Designing a minibinder for a Nonomuraea tetratricopeptide repeat protein

Target sequence: MGEAGDAAGARDQSAALLPIRERVSGAEHPDTLTDRANLAYWSGRAGDVVGARDQSAALLSIRERVLGAEHPDTLADRANLARWSGEAGDVVGARDQFAALVPIRERVSGAEHPDTLADRANLARWSGEAGDVVGARDQFAALVPIRERVSGAEHPDTLTARAHLAYWTRRCEDGNAGSSNENQ

Starting binder: DLEEIFDFFSRRSEEYEMRFIDLLSDGFLTPDHKLKDFKRLLKDASGSSLSEEDEEEFERLIKLFERIFR

Here is the predicted structure of the unmutated complex.
């Protein structure tokens, strides 16, 4: 493939669009804020994880002021900031941020809403990265049947939950040397 | 099937295993972009040298991946 990285290209396109959108629509117009979110995402995918975290923090500050702390877009910004913070090395901070998000999502959107399940999955992932490997495994074990019921056994979200369950189960077995286990 | 792809990455490292899981769950990418990223991830996980057996394995894994996201 002759492309110089789809993520870098998407980042460059988003960066070029943003000042145009700001001039045409204003810095705090919903379309402008969406463009900032896209730029942050593609910056992180292109390898600039610290930049993605910083851009997500800036966007969150704006969304909190304009839309309020519990607006779905504001909650998405918090989730993105938490993700990039964890990718940048603040594993405990990422876990704590998702732990704060889950009950809000449950109240605002419902316990089985896709956004709530995504926040629960991220909480489990970052809890495991922070050292609670058993907790991560148990949380993904709980998520799999919910994903199966809501989305079906072959849906990517269900497959992702199963992949995480397998991953964290293996981490438990590696840490518990000498235990016999049904491992994948 | 997914288990075969997962086994491939899990035998290499925790990093590649998690990168595959992240790719699988990515909501921004089209299926075509996911396929491009998957091929790149296979190459990265195999290092700088590829045997004929590696290439046959890649072709099989790519076909399996394509079926997940049809």

All structures and effects described here are computed predictions, and none comes from a binding measurement.

1. Problem: The parent, meaning the best design so far, is initially the starting binder. Its Ile21 rests on target Ala163, His164 and Tyr167, Phe28 lies against target Tyr41, and Ser48 and Ser49 make no lasting contact. What do I21L, F28M, S48G and S49N do? Solution: They are predicted to be harmless but no help, so the parent stays. Leu21 and Met28 keep the same partners, suggesting that both sites accept some hydrophobic substitutes.

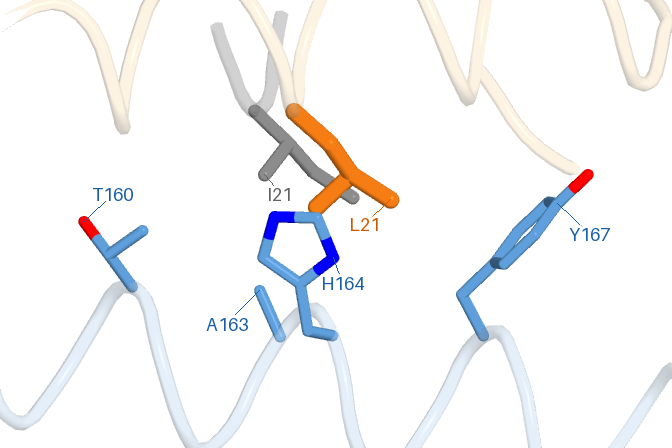
I21L near target Ala163, His164 and Tyr167, with the old side chain gray, the new one orange and target residues blue. The close-ups each come from a single predicted structure, whose polar contacts are dashed; the text counts only contacts that most of the models share.

2. Problem: Binder Phe6 covers target Ala163, Ala166 and Tyr167. Asp22 pairs with target Arg125, near the like-charged Glu87, while Asp26 binds target Tyr41 and Arg45. How does a candidate with F6V, D22W, D26H and F28Y fare? Solution: Affinity is expected to fall sharply, and no reliable binding arrangement emerges. Removing two salt-bridging aspartates is a plausible cause.

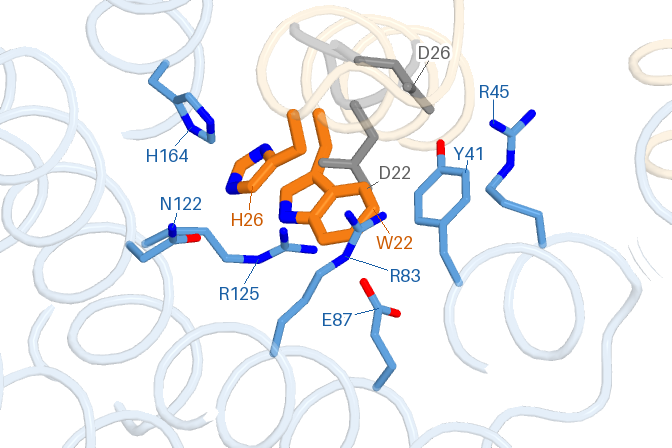
D26H and D22W overlaid on the parent's pose, near target Tyr41, Arg45 and Arg125.

3. Problem: Binder Leu29 touches target Trp42, and Phe28 beside it touches target Tyr41. What follows from I21V, D22S, F28Y and L29I? Solution: The swaps are predicted to diminish binding greatly, leaving the placement uncertain. Valine offers less hydrophobic surface and serine cannot form a salt bridge, but neither is tested alone here.

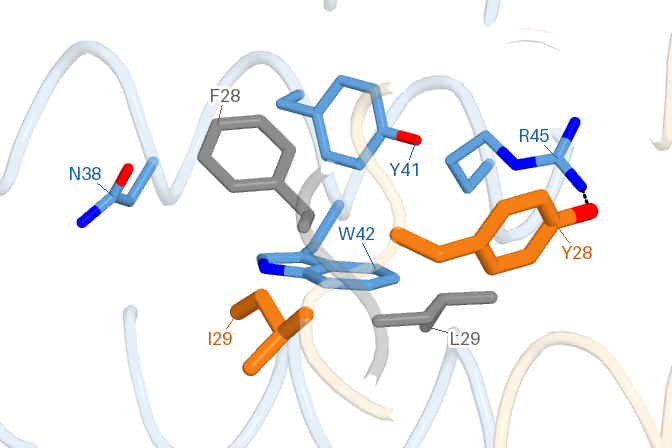
F28Y and L29I near target Tyr41 and Trp42.

4. Problem: Binder Glu14 contacts target Tyr167 and pairs with Arg171, and Asp37 pairs with target Arg45. What about E14P, I21L, F28W and D37S? Solution: The modelled interaction gets stronger, and this candidate becomes the parent. Pro14 leans on Arg171, Leu21 keeps the old partners, and Ser37 hydrogen-bonds to Arg45. Trp28 reaches target Ala37, Asn38 and Asn80 as well as Tyr41. Its broader ring may offset the two lost salt bridges, though the four swaps share the credit.

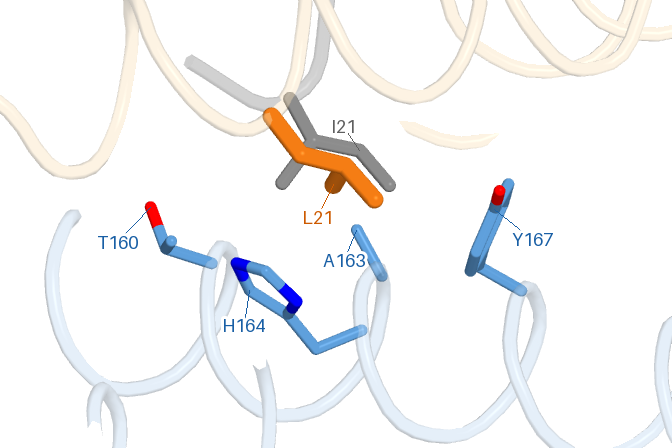
I21L near target Ala163, His164 and Tyr167.

5. Problem: Binder Leu21 sits against target Ala163, His164 and Tyr167. What does L21V do alone? Solution: It is expected to reduce affinity, and the model cannot place the binder with confidence. Valine is probably too short to fill a site that leucine and isoleucine both suit.

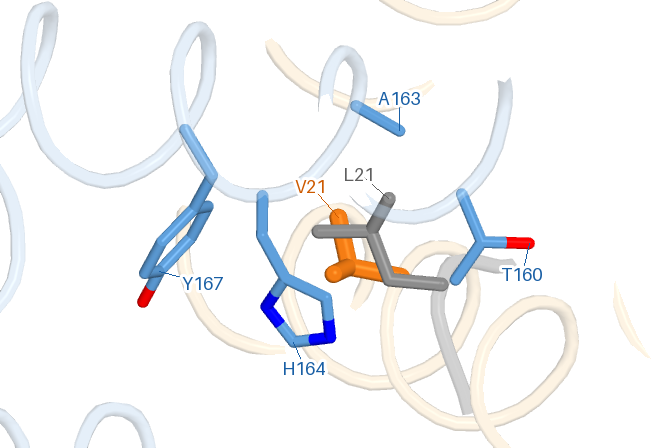
L21V near target Ala163, His164 and Tyr167.

6. Problem: Binder Phe6 now lies on target Ala166 and Tyr167. What is the effect of F6Q? Solution: This single swap is predicted to boost binding greatly and is carried forward. Gln6 nestles against target Ala163 and hydrogen-bonds to its backbone. An amide can satisfy a polar group that a phenyl ring cannot, which likely explains the gain.

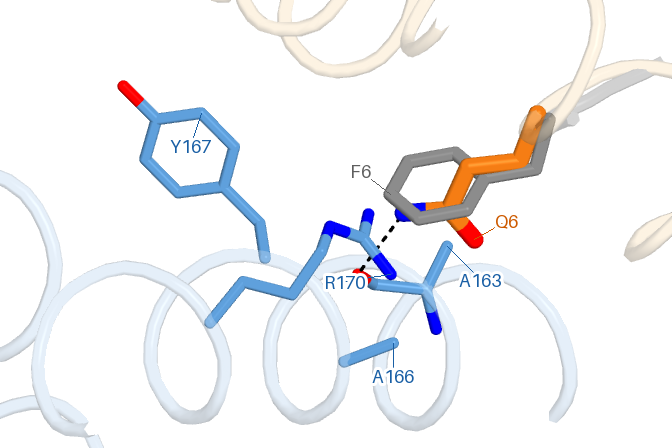
F6Q near target Ala163, Ala166 and Tyr167.

7. Problem: Binder Ser10 grazes target Arg170, Pro14 touches Arg171, and Leu29 spans Tyr41, Trp42 and Arg45. How do S10A, P14N, L21I and L29M compare with the parent? Solution: Predicted binding hardly changes, so the parent stays. Ala10 settles on Arg170, Asn14 meets target Tyr167, and Ile21 matches leucine's contacts. Met29 sits loosely, and binder Asp26 and Ser37 lose their bonds to Arg45, so gains and losses may cancel.

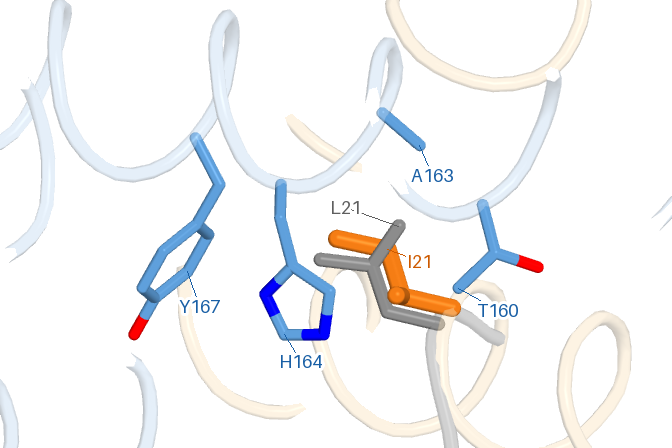
L21I near target Ala163, His164 and Tyr167.

8. Problem: Binder Gln6, Ser25 and Ser37 hydrogen-bond to target Ala163, His164 and Arg45 respectively, and Asp26 pairs with target Arg45 and Arg83. What happens with Q6D, S25D, D26N and S37K? Solution: The modelled interaction gets much weaker. Asp6 trades the backbone bond for a salt bridge to target Arg170, and neutral Asn26 keeps target Tyr41 but loses both salt bridges. Asp25 still binds His164, while Lys37 brings a positive charge near Arg45. The lost bonds probably outweigh the new one.

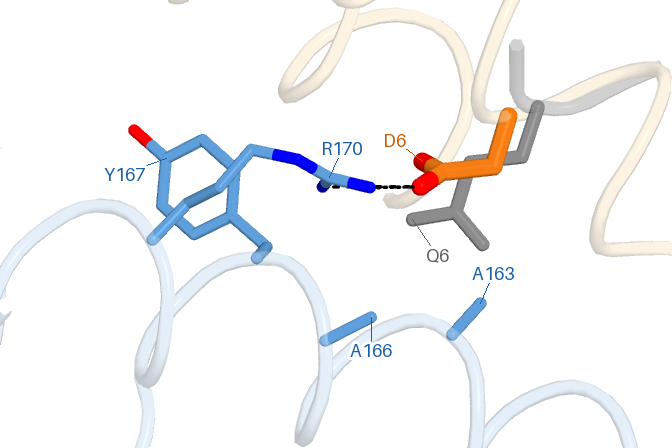
Q6D near target Ala163 and Arg170.

9. Problem: Binder Leu24 rests on target Thr160, while Gln6, Asp22 and Ser25 bond to target Ala163, Arg125 and His164. Where do Q6R, D22L, L24M and S25V lead? Solution: They are predicted to be very harmful, and no dependable complex results. Leu22 and Val25 cannot make the old side-chain bonds, and Arg6 may be repelled by target Arg170.

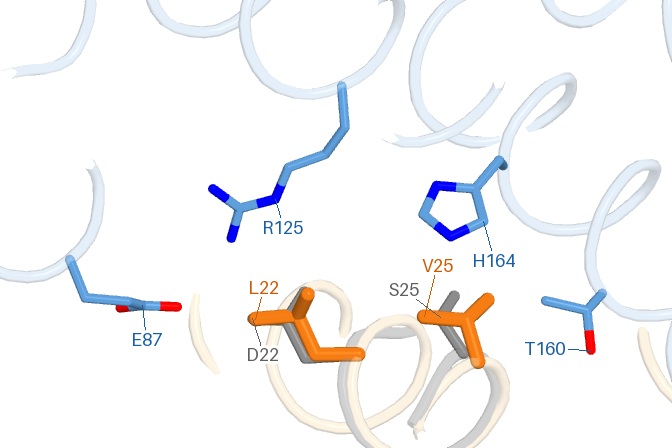
D22L and S25V overlaid on the parent's pose, near target Arg125 and His164.

10. Problem: Binder Ser10 only brushes target Arg170, His33 touches target Trp42, and Lys39 and Phe58 have no stable target partner. What do S10V, H33Q, K39R and F58I do? Solution: They are expected to enhance affinity, giving a new parent. Val10 fits against Arg170, Gln33 keeps Trp42, and Arg39 and Ile58 still lack target partners. Closer packing at position 10 may help, but no candidate isolates it.

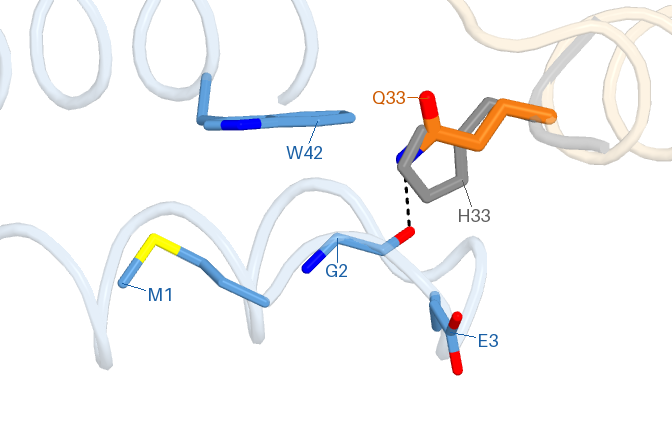
H33Q near target Glu3 and Trp42.

11. Problem: Binder Leu21 and Leu24 cover target Ala163, His164, Tyr167 and Thr160. Asp22 pairs with target Arg125, and Asp26 now binds target Tyr41 and Arg83. How do L21M, D22E, L24F and D26Q fare? Solution: Predicted binding drops steeply, with no trustworthy pose. Gln26 lacks the charge, and the other swaps may disturb a close fit.

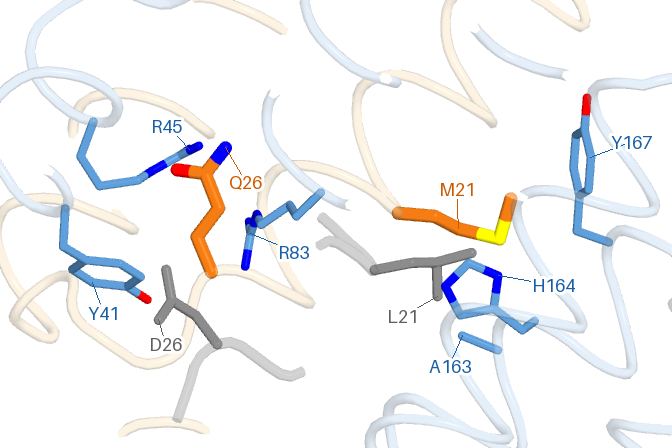
L21M and D26Q near target Tyr41, Arg83, His164 and Tyr167.

12. Problem: Binder Val10 touches target Arg170, Ile68 touches target Leu159, and Lys36 has no steady target partner. What results from V10M, D26E, K36F and I68T? Solution: Affinity is expected to be greatly reduced. Glu26 and Met10 keep their predecessors' contacts, and Phe36 reaches target Asp6. However, polar Thr68 only skims Leu159, and binder Pro14 and Glu17 lose target Arg171. Loosening at those sites may be responsible.

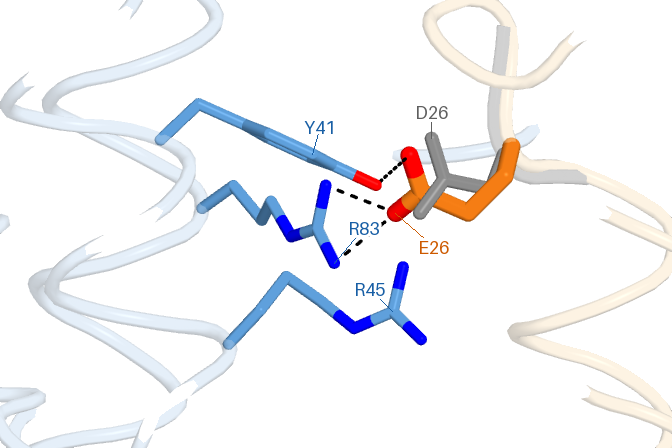
D26E near target Tyr41, Arg45 and Arg83.

13. Problem: Binder Glu17 lies on target Tyr167 and pairs with Arg170 and Arg171, while binder Arg40 makes no lasting target contact. What about V10F, E17T, D26E and R40E? Solution: The modelled interaction gets far weaker. Phe10 adds Tyr167, Glu40 meets target Gly2, and Glu26 keeps its partners, but Thr17 loses both salt bridges. A new bridge from binder Asp7 to Arg170 apparently cannot compensate.

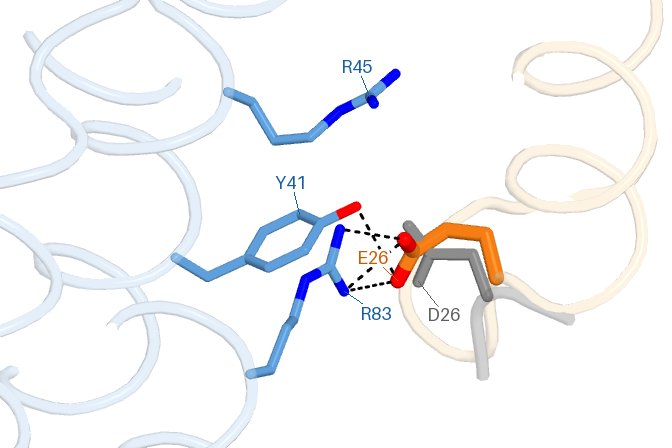
D26E beside target Tyr41, Arg45 and Arg83.

14. Problem: Binder Leu2 and Ile68 both touch target Leu159, and Val10 and Leu21 sit on target Arg170 and around Tyr167. What do L2Y, V10Y, L21F and I68V do? Solution: They are predicted to diminish binding severely. Tyr2 adds target Ala163, Tyr10 hydrogen-bonds to target Asp174, and Val68 shifts to target Pro156. Yet binder Glu17 and Asp26 lose their salt bridges to target Arg171 and Arg83. The three new rings may push the binder out of register.

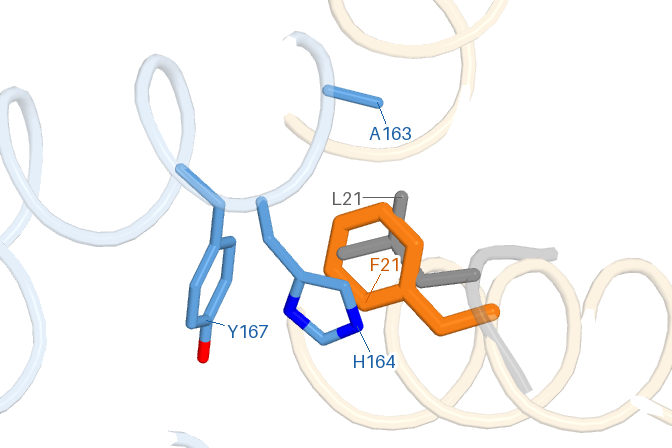
L21F near target Ala163, His164 and Tyr167.

15. Problem: Binder Glu17 and Asp22 pair with target arginines, Leu21 meets target Tyr167, and Leu29 spans target Tyr41, Trp42 and Arg45. What follows from E17R, L21V, D22P and L29I? Solution: The candidate is predicted to bind far more weakly, in a different orientation. Arg17 has no steady partner, Pro22 moves to target Gly5 and Arg45, and Ile29 keeps only Tyr41. Charge reversal and a proline within the helix probably undermine the original fit.

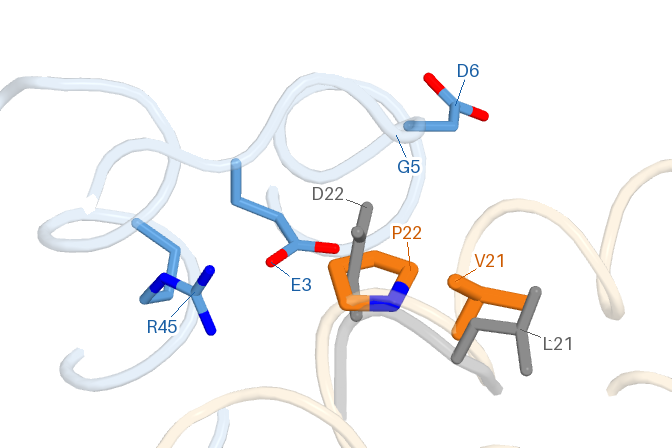
D22P and L21V near target Glu3, Gly5 and Arg45, with the parent overlaid on the candidate's pose.

16. Problem: Binder Leu2 and Ile68 touch target Leu159, Phe69 touches target Pro156, and Leu29 lies by target Arg45. How do L2F, L29R, I68F and F69M fare? Solution: They are predicted to be harmful. The hydrophobic swaps keep their partners. Arg29 bonds to target Glu3 and Tyr41 but sits near the like-charged Arg45, and binder Asp26 loses target Arg83. The added positive charge is a likely cause.

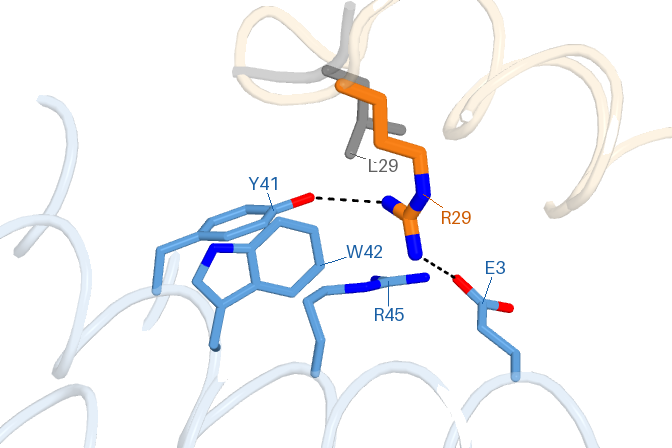
L29R near target Glu3, Tyr41, Trp42 and Arg45.

17. Problem: Binder Asp22, Asp26 and Ser37 bond to target Arg125, Arg83 and Arg45, and Leu24 rests on target Thr160. What happens with D22G, L24W, D26G and S37G? Solution: The modelled interaction gets much weaker. Trp24 gains a hydrogen bond to Thr160, but none of the glycines holds a target contact. They remove polar anchors and may also make the backbone too flexible.

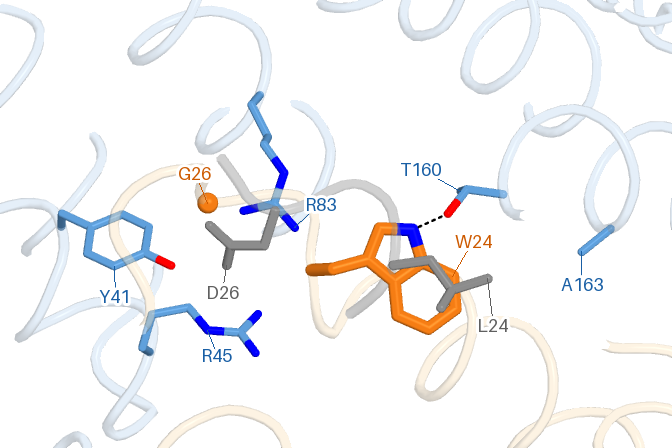
D26G and L24W near target Tyr41, Arg83 and Thr160.

18. Problem: Binder Gln6 bonds to target Ala163, Ser25 grazes target Thr160 and His164, and Asp26 and Trp28 both touch target Tyr41. What do Q6Y, S25Y, D26I and W28V do? Solution: They are expected to reduce affinity drastically, and the binder finds no convincing position. Losing the amide, the acid and the broad ring together probably removes too much support.

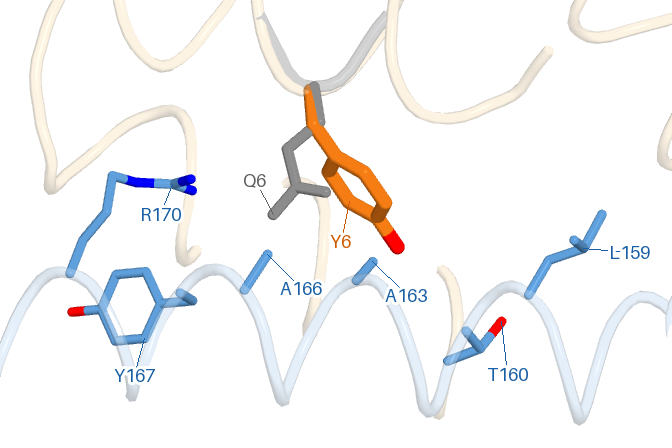
Q6Y overlaid on the parent's pose, near target Ala163, Ala166 and Tyr167.

The best design is candidate 10, which carries E14P, I21L, F28W, D37S, F6Q, S10V, H33Q, K39R and F58I. It is predicted to bind far better than the starting binder, with a confidently modelled interface.

Final binder: DLEEIQDFFVRRSPEYEMRFLDLLSDGWLTPDQKLKSFRRLLKDASGSSLSEEDEEEIERLIKLFERIFR

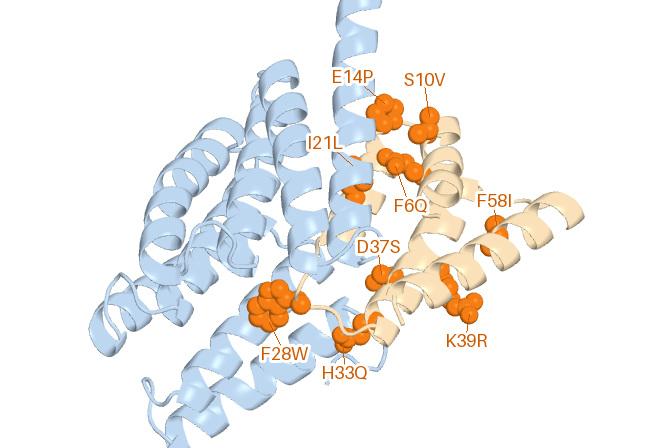
The final complex, with the target pale blue, the binder pale orange and side chains that differ from the start as orange spheres.

The predictions favor glutamine at binder position 6, bonding to the backbone of target Ala163, and leucine or isoleucine at 21, against target Ala163, His164 and Tyr167. Valine at 21 appears too small. Only these two positions are tested by single swaps.

The grouped swaps suggest keeping binder Glu17, Asp22 and Asp26 opposite target Arg170 and Arg171, Arg125, and Arg83 respectively. They also favor Trp28 and Leu29 around target Tyr41, a compact Val10 on Arg170, and hydrophobic residues at binder positions 2, 24, 68 and 69 over target Pro156, Leu159 and Thr160. The predictions argue against removing those acids, placing positive charges near the target's arginines, or adding bulk at binder position 10.